# Nanobody mutations against bS6 from Chloroflexota

## Sequences and site

The target was the small ribosomal subunit protein bS6 from Chloroflexota, a component of the bacterial ribosome; the sequence used may be one domain of it: MKQYELVIVISPEVDQENSDKIINNLSTLVNSNEGTIEDWDRWGMRKLAYPINKFREGNYASSLINIDPAKVTTIEGNIRSNEDILRHLLTTKD

The binder was a nanobody (VHH) of 113 residues, and its starting sequence was: DVQLVESGGGLVQPGGSLRLSCAASESVFRGKAMAWYRQGPGEQRELVAVISVFGVTDYADSVKGRFTISRDNAKNMVYLLMSNLRPEDTAVYYCNRPNYTPWGQGTQVTVSS

Folding the sequences together gives this model.
């Protein structure tokens, strides 16, 4: 088991209900792979006035995950298959 | 019992630099993203920069390339290094975590010639 921080950016076109579904599905996926995931920390940056550079639009959220490193590929594969998740970053603590 | 204390503000000339500091209680800081916000005269508070627990950062477009957010997890401190300051950066600056209701007093930054 190793601790990771997962940061995701959810498309600004996704409403709150579907954003919640994305987050809950990720939590379920982590749990299904024998990991634990803490409550999500929603940063709330998606609608602040950041014109022009679309890469800054979206719902930012993060969580701390404890999971077997062997299962990380499965988690990231699921994230990459979801078109509503614009970016993700999975980092480890030092 | 929860506190956020901002400091380091002041009066500077355009093009100058300041380093803001934020002391947060462990209960506010531990395990959470931390952010700097600012509120200019007659304006709503706006997000300036955010930093995750493991150091992932993001910035408002208006400050990108000029401001640097950092954190010291051992000391429960958050910092904002502001460079190449402009008059439009004049505001009261606040630190907080994104979903926390109590705010500190903030620290005034004034950029004028």
């Amino acid at each position: 088991m190793k601790q990771y921080e997962l940061v995701i950016v959810i498309s600004p076109e996704v409403d709150q209900e579907n954003s919640d579904k994305i987050i809950n599905n990720l939590s379920t996926l982590v749990n299904s792979n024998e990991g634990t995931i803490e409550d999500w920390d929603r940063w709330g940056m998606r609608k602040l006035a950041y014109p022009i550079n679309k890469f800054r639009e979206g719902n930012y959220a993060s969580s701390l995950i404890n999971i077997d490193p062997a299962k990380v590929t499965t988690i990231e594969g699921n994230i990459r298959s979801n078109e509503d998740i614009l970016r993700h970053l999975l980092t480890t603590k030092d | 019992d929860v506190q956020l204390v901002e400091s380091g503000g002041g009066l500077v000339q355009p093009g100058g630099s300041l380093r803001l500091s934020c002391a947060a209680s462990e209960s506010v800081f531990r395990g959470k993203a931390m952010a700097w916000y600012r509120q200019g005269p007659g304006e709503q508070r706006e997000l300036v920069a955010v930093i995750s627990v493991f150091g992932v950062t993001d910035y408002a477009d208006s400050v990108k390339g000029r401001f640097t957010i950092s954190r010291d997890n051992a000391k429960n401190m958050v910092y904002l290094l502001m460079s190449n300051l402009r008059p439009e950066d004049t505001a009261v600056y606040y630190c907080n975590r994104p979903n926390y209701t109590p705010w500190g007093q903030g620290t005034q930054v004034t950029v004028s010639s």

Residues are numbered sequentially along each chain, so nanobody positions do not follow an antibody numbering scheme. Every structure and every ranking here was computed by a model that scores predicted interfaces; nothing was measured.

In the starting model, CDR2 covered much of the site. The binder's F54 lay among the target's Y4, E5, L64, T91, T92 and K93, with V50 and S52 against the target's W43 and V56 against its L89. S52 also hydrogen-bonded to E5. From CDR1, K32 and A33 met the target's D41, while P98 in CDR3 rested on W43. The site therefore offered greasy and aromatic surface alongside acidic residues, with basic R46 and R56 nearby. Each mutant below carried one mutation and was compared with the incumbent, the best design at that point.

## CDR2 across the target's strands

The first mutant, Y59->H, ranked level with the starting design, which stayed the incumbent. Y59 sat late in CDR2 and had no steady contact with the target. H59 only grazed the target's R56, while V50 lost its contact with M45 and F54 its contact with T91. Swapping one side chain with little to do for another probably explains the small effect.

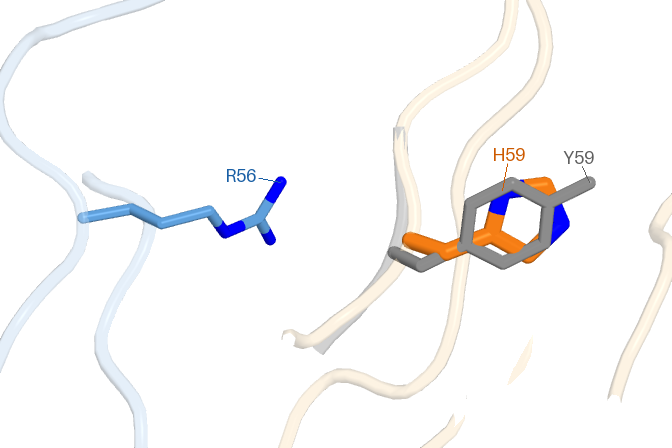
Close-up of Y59->H with the target's R56; the old side chain is gray, the new one orange and the target's residues blue. Throughout, dashed lines are the polar contacts of just the one model drawn; the text goes by what most predictions agree on, which may be fewer bonds.

V53->A was predicted to improve binding, and A53 was carried forward. The backbone of V53 had hydrogen-bonded to the target's E5; A53 kept that bond and also touched L64. The predicted pose shifted as well: D58 exchanged a hydrogen bond with the target's Y60 for a salt bridge with R46, the backbone of Y59 bonded to R46, and L47 moved from M45 to R46. The smaller side chain may have allowed a closer fit, though the contacts cannot separate that from the shift.

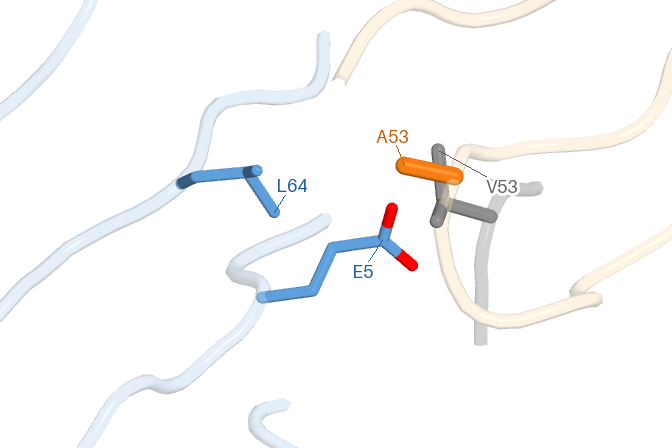
Close-up of V53->A with the target's E5 and L64.

V56->L ranked higher than the incumbent and replaced it. In the shifted pose, V56 in CDR2 lay against the target's W43. L56 kept that contact and added V7. Leucine is larger than valine and equally nonpolar, so the likely benefit was more greasy contact on a greasy patch.

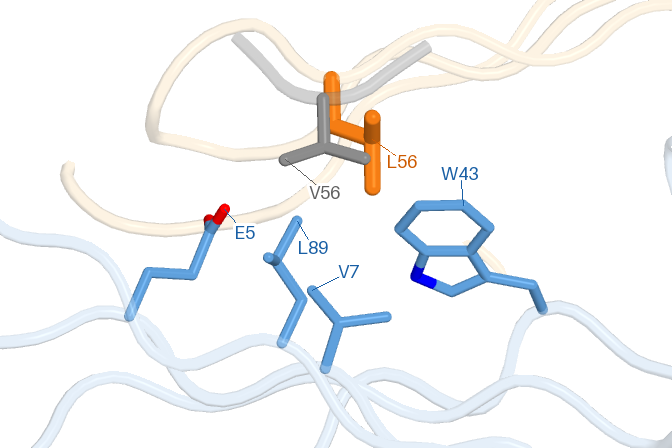
Close-up of V56->L with the target's E5, V7, W43 and L89.

## CDR1 and CDR3 around D41

K32->M was expected to hurt binding badly, so K32 stayed. This CDR1 lysine had formed a salt bridge with the target's E38. With M32 the model could not settle on a reliable placement, so there were no new contacts to interpret. Methionine is uncharged, and the loss of a positive charge beside acidic residues is the probable cause.

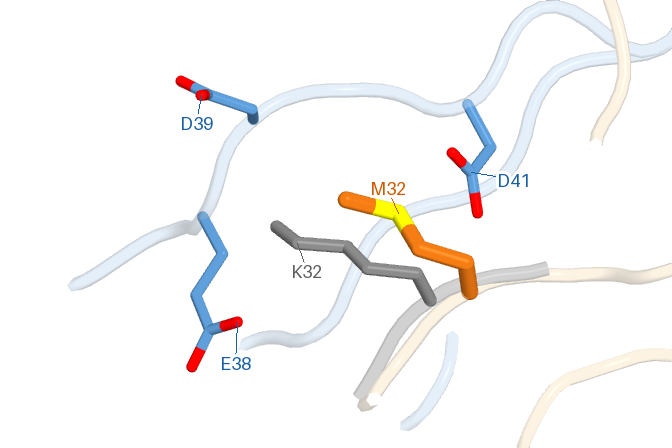
Close-up of K32->M with the target's E38, D39 and D41.

R97->N scored far below the incumbent and was dropped. R97, in CDR3, had formed a salt bridge with the target's D41. Asparagine is polar but neutral and could not replace that charge pairing, which may be why the model lost a dependable pose.

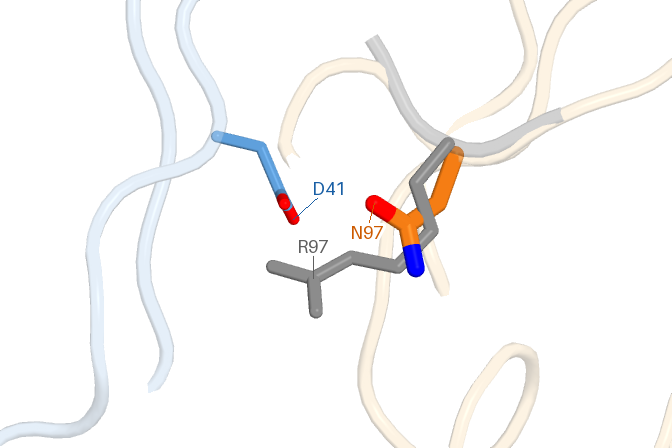
Close-up of R97->N, laid onto the earlier design's pose, with the target's D41.

A33->L was predicted to impair binding, and the incumbent held. A33 sat in CDR1, its backbone hydrogen-bonded to D41 and its small side chain near D41 and W43. L33 kept all of these contacts. The losses were elsewhere: K32 lost its salt bridge with E38, L47 its contact with R46, and D61 its contact with K47. The extra bulk probably disturbed the neighbors more than it helped locally.

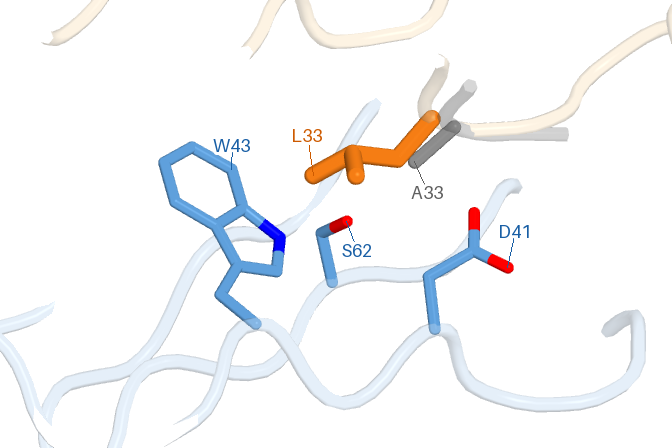
Close-up of A33->L with the target's D41, W43 and S62.

N99->Y ranked worse than the incumbent and was not kept. The side chain of N99, in CDR3, had hydrogen-bonded to the backbone of the target's R42. Y99 lay against R42 and G44 instead, without that bond, and K32 left E38 to rest on D41. The added aromatic surface apparently did not make up for the lost polar contacts.

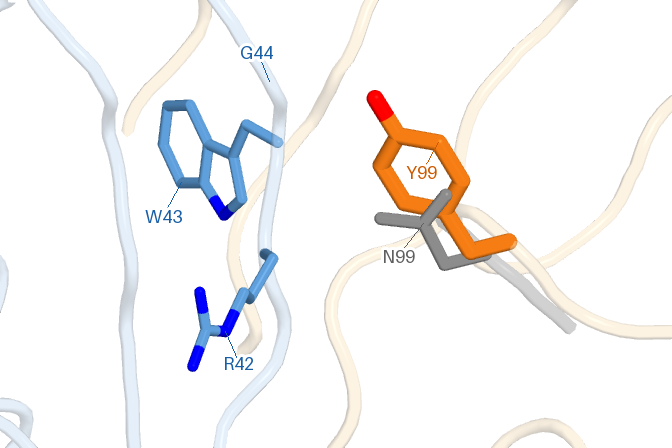
Close-up of N99->Y with the target's R42, W43 and G44.

## CDR2 from R46 to the F54 pocket

Y59->N made no real difference to the ranking, and Y59 was retained. By this stage the residue's backbone was hydrogen-bonded to the target's R46, and N59 made the same bond. Because the backbone made the contact, the side chain was probably free to change, which also fits the result for H59.

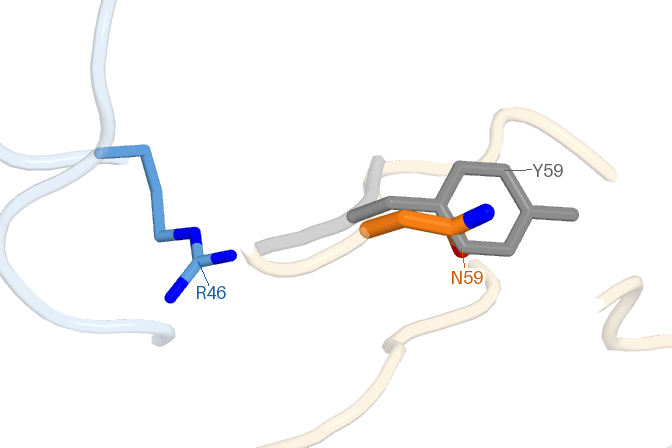
Close-up of Y59->N with the target's R46.

F54->S was expected to hurt binding severely and was rejected. F54, in CDR2, lay against the target's Q3, Y4, E5, L64, T91, T92 and K93, and its backbone hydrogen-bonded to E5. Serine is small and polar, so it could not fill the same space, and the model found no trustworthy pose. Losing that broad aromatic contact is the likely reason.

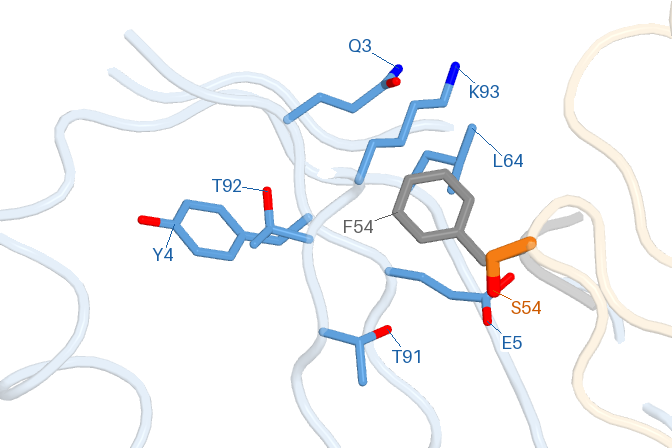
Close-up of F54->S, laid onto the earlier design's pose, with the target's Q3, Y4, E5, L64, T91, T92 and K93.

F54->E also fell far below the incumbent, and F54 stayed. It replaced the same aromatic side chain, with the same neighbors, and again left no dependable pose. Glutamate is longer than serine but carries a negative charge. It probably failed to replace the nonpolar contact, and the target's own E5 was an unfavorable neighbor for it.

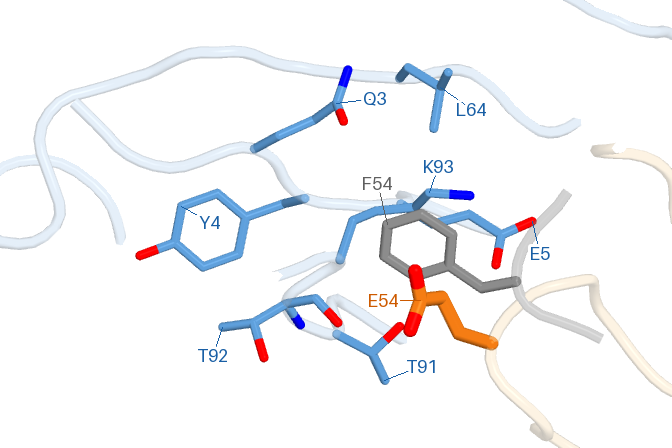
Close-up of F54->E with the target's Q3, Y4, E5, L64, T91, T92 and K93.

## CDR1 beside the acidic stretch

K32->R was predicted to improve binding and became part of the incumbent. K32 had paired with the target's E38; R32 instead formed a salt bridge with D41 and lay against it. Two contacts disappeared, D61 with K47 and the R97 salt bridge with D41. Arginine kept the positive charge that methionine had lacked, and R32 may have taken over the pairing with D41 from R97.

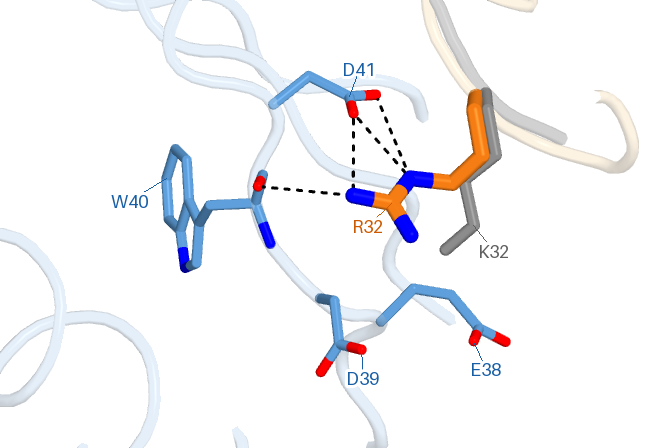
Close-up of K32->R with the target's E38, D39, W40 and D41.

G31->D ranked about even with the incumbent, so G31 remained. This CDR1 glycine had only brushed the target's D41 and L64. D31 settled against L64 but brought its negative charge close to that of E38. The new contact and the repulsion may have offset each other.

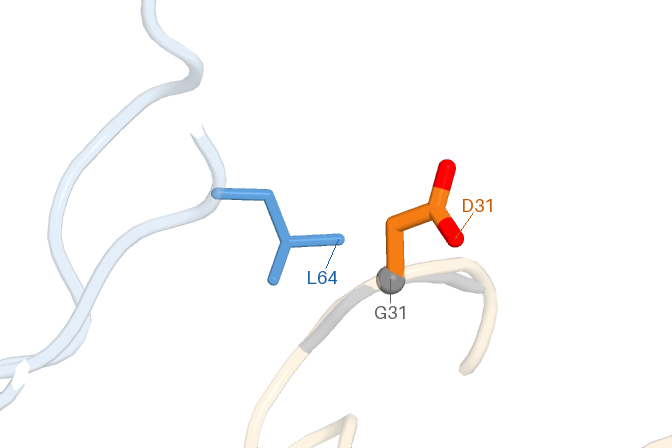
Close-up of G31->D with the target's L64.

## The W43 contact and its neighbors

V50->W was predicted to impair binding strongly and was discarded. V50, in CDR2, lay against the target's W43, and W50 did too. Meanwhile, L56 lost its contact with V7. Tryptophan is much larger than valine, so the likely problem was crowding rather than a missing contact with W43.

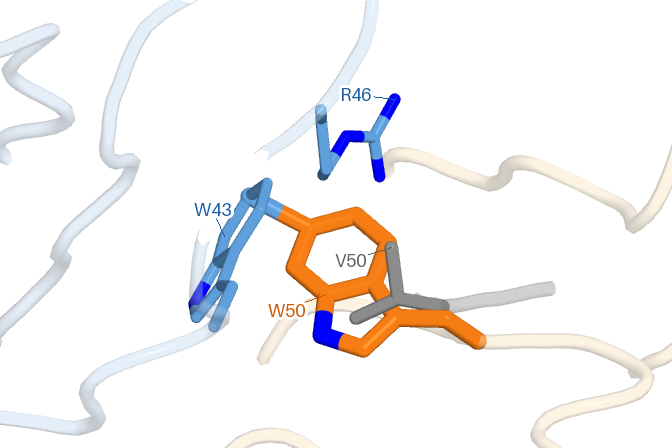
Close-up of V50->W with the target's W43 and R46.

R32->W scored far below the incumbent, and R32 was kept. The arginine's salt bridge with D41 had no counterpart in tryptophan, and no reliable pose emerged. As with methionine, the missing positive charge is the probable cause; a large aromatic ring did not substitute for it.

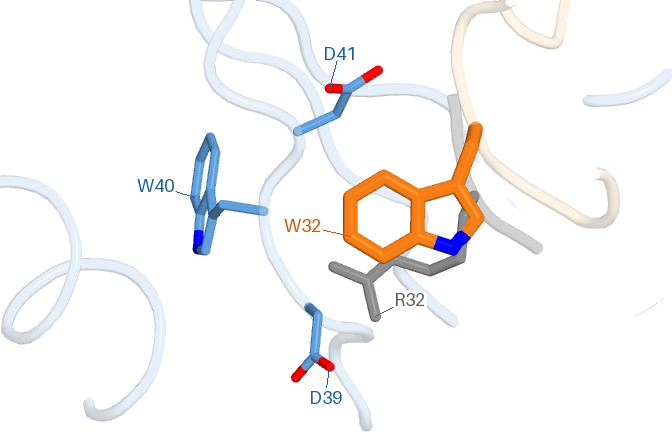
Close-up of R32->W with the target's D39, W40 and D41.

S52->H ranked far worse, leaving the incumbent unchanged. S52, in CDR2, had hydrogen-bonded to the target's E5 and lain against W43. The model gave no dependable placement with H52. Histidine can also form hydrogen bonds, so its greater size is the likelier difficulty.

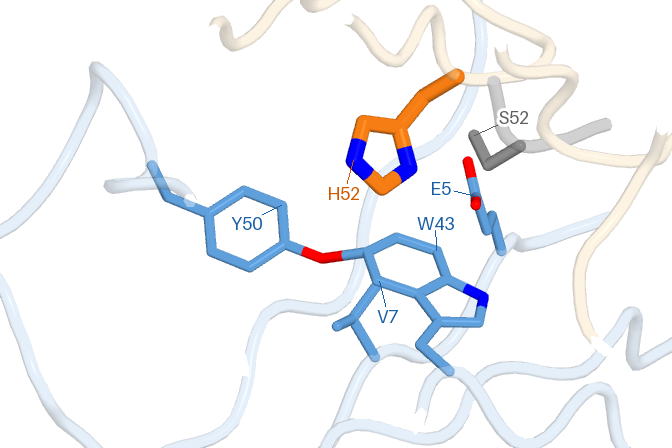
Close-up of S52->H with the target's E5, V7, W43 and Y50.

V50->M was expected to hurt binding, though less than tryptophan had, and V50 stayed. M50 still touched W43, but A33 and P98 both lost their contacts with W43, and L56 lost L89. Methionine is longer than valine, and this again suggests that extra size at position 50 pushed useful neighbors away.

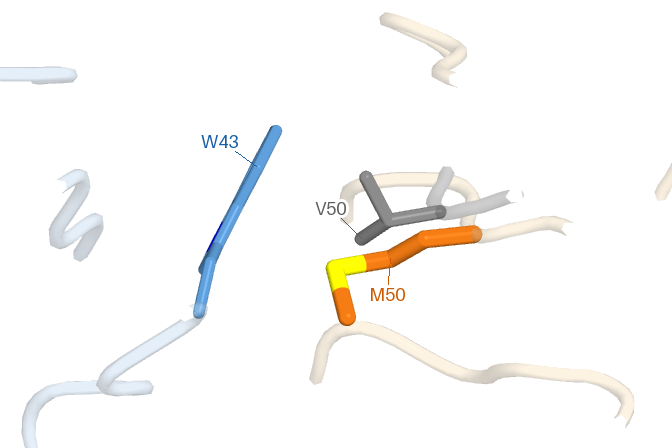
Close-up of V50->M with the target's W43.

N99->D ranked lower than the incumbent and was not adopted. N99 had still been hydrogen-bonded through its side chain to the backbone of R42; D99 made only slight contact with R42. The loss of that bond, shared with the tyrosine mutant, is the simplest explanation. Placing a negative charge near a basic residue did not compensate.

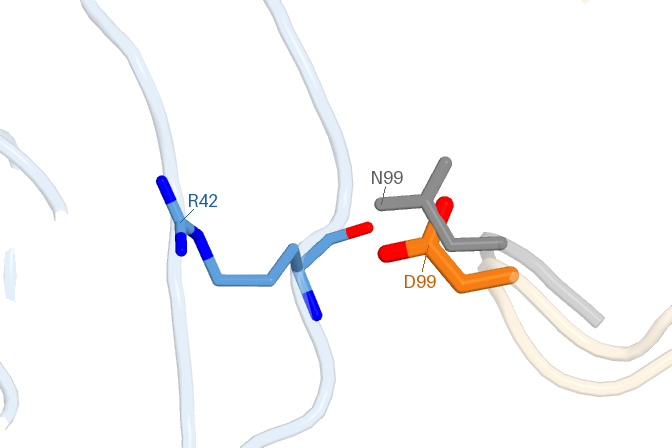
Close-up of N99->D with the target's R42.

## The best design

The best design was the last incumbent, the starting nanobody with K32->R, V53->A and V56->L. It ranked far better than the start, with moderate confidence in its predicted interface. Its sequence was: DVQLVESGGGLVQPGGSLRLSCAASESVFRGRAMAWYRQGPGEQRELVAVISAFGLTDYADSVKGRFTISRDNAKNMVYLLMSNLRPEDTAVYYCNRPNYTPWGQGTQVTVSS

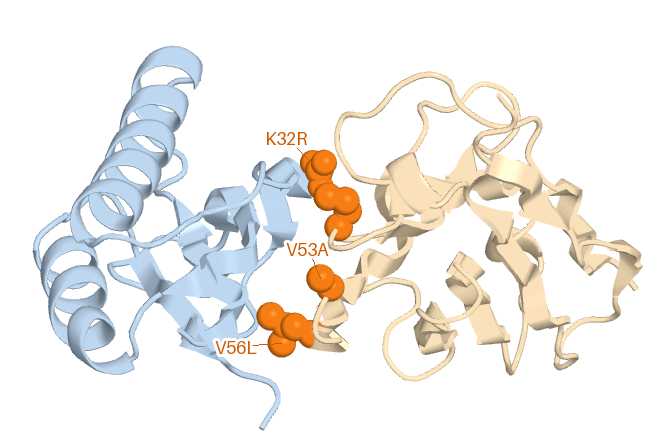
The whole final complex, with the target in pale blue, the binder in pale orange and the side chains that differ from the start as orange spheres.

## What this target wants from a binder

The predictions favored an aromatic anchor at position 54, among the target's Y4, E5, L64 and the T91 to K93 stretch; a small polar and an acidic replacement both did badly. Around W43 and V7 they favored nonpolar side chains of the right size: leucine at 56, but valine rather than methionine or tryptophan at 50. Alanine did well at 53, although the pose shift blurs the reason.

Beside the acidic E38 and D41, position 32 needed a positive charge. Arginine ranked above lysine, while both uncharged replacements failed. R97 also appeared important, but it was tested only before R32 took over the contact with D41, so its later role is uncertain.

Small residues suited positions 33 and 52, with only one alternative tried at each. Asparagine suited 99, where its side chain bonded to the backbone of R42. Position 59 tolerated change because its useful contact came from the backbone. For a new binder, the predictions favor matching charge to the acidic stretch and greasy surface to W43 and its neighbors, and avoiding bulk where the fit is already close.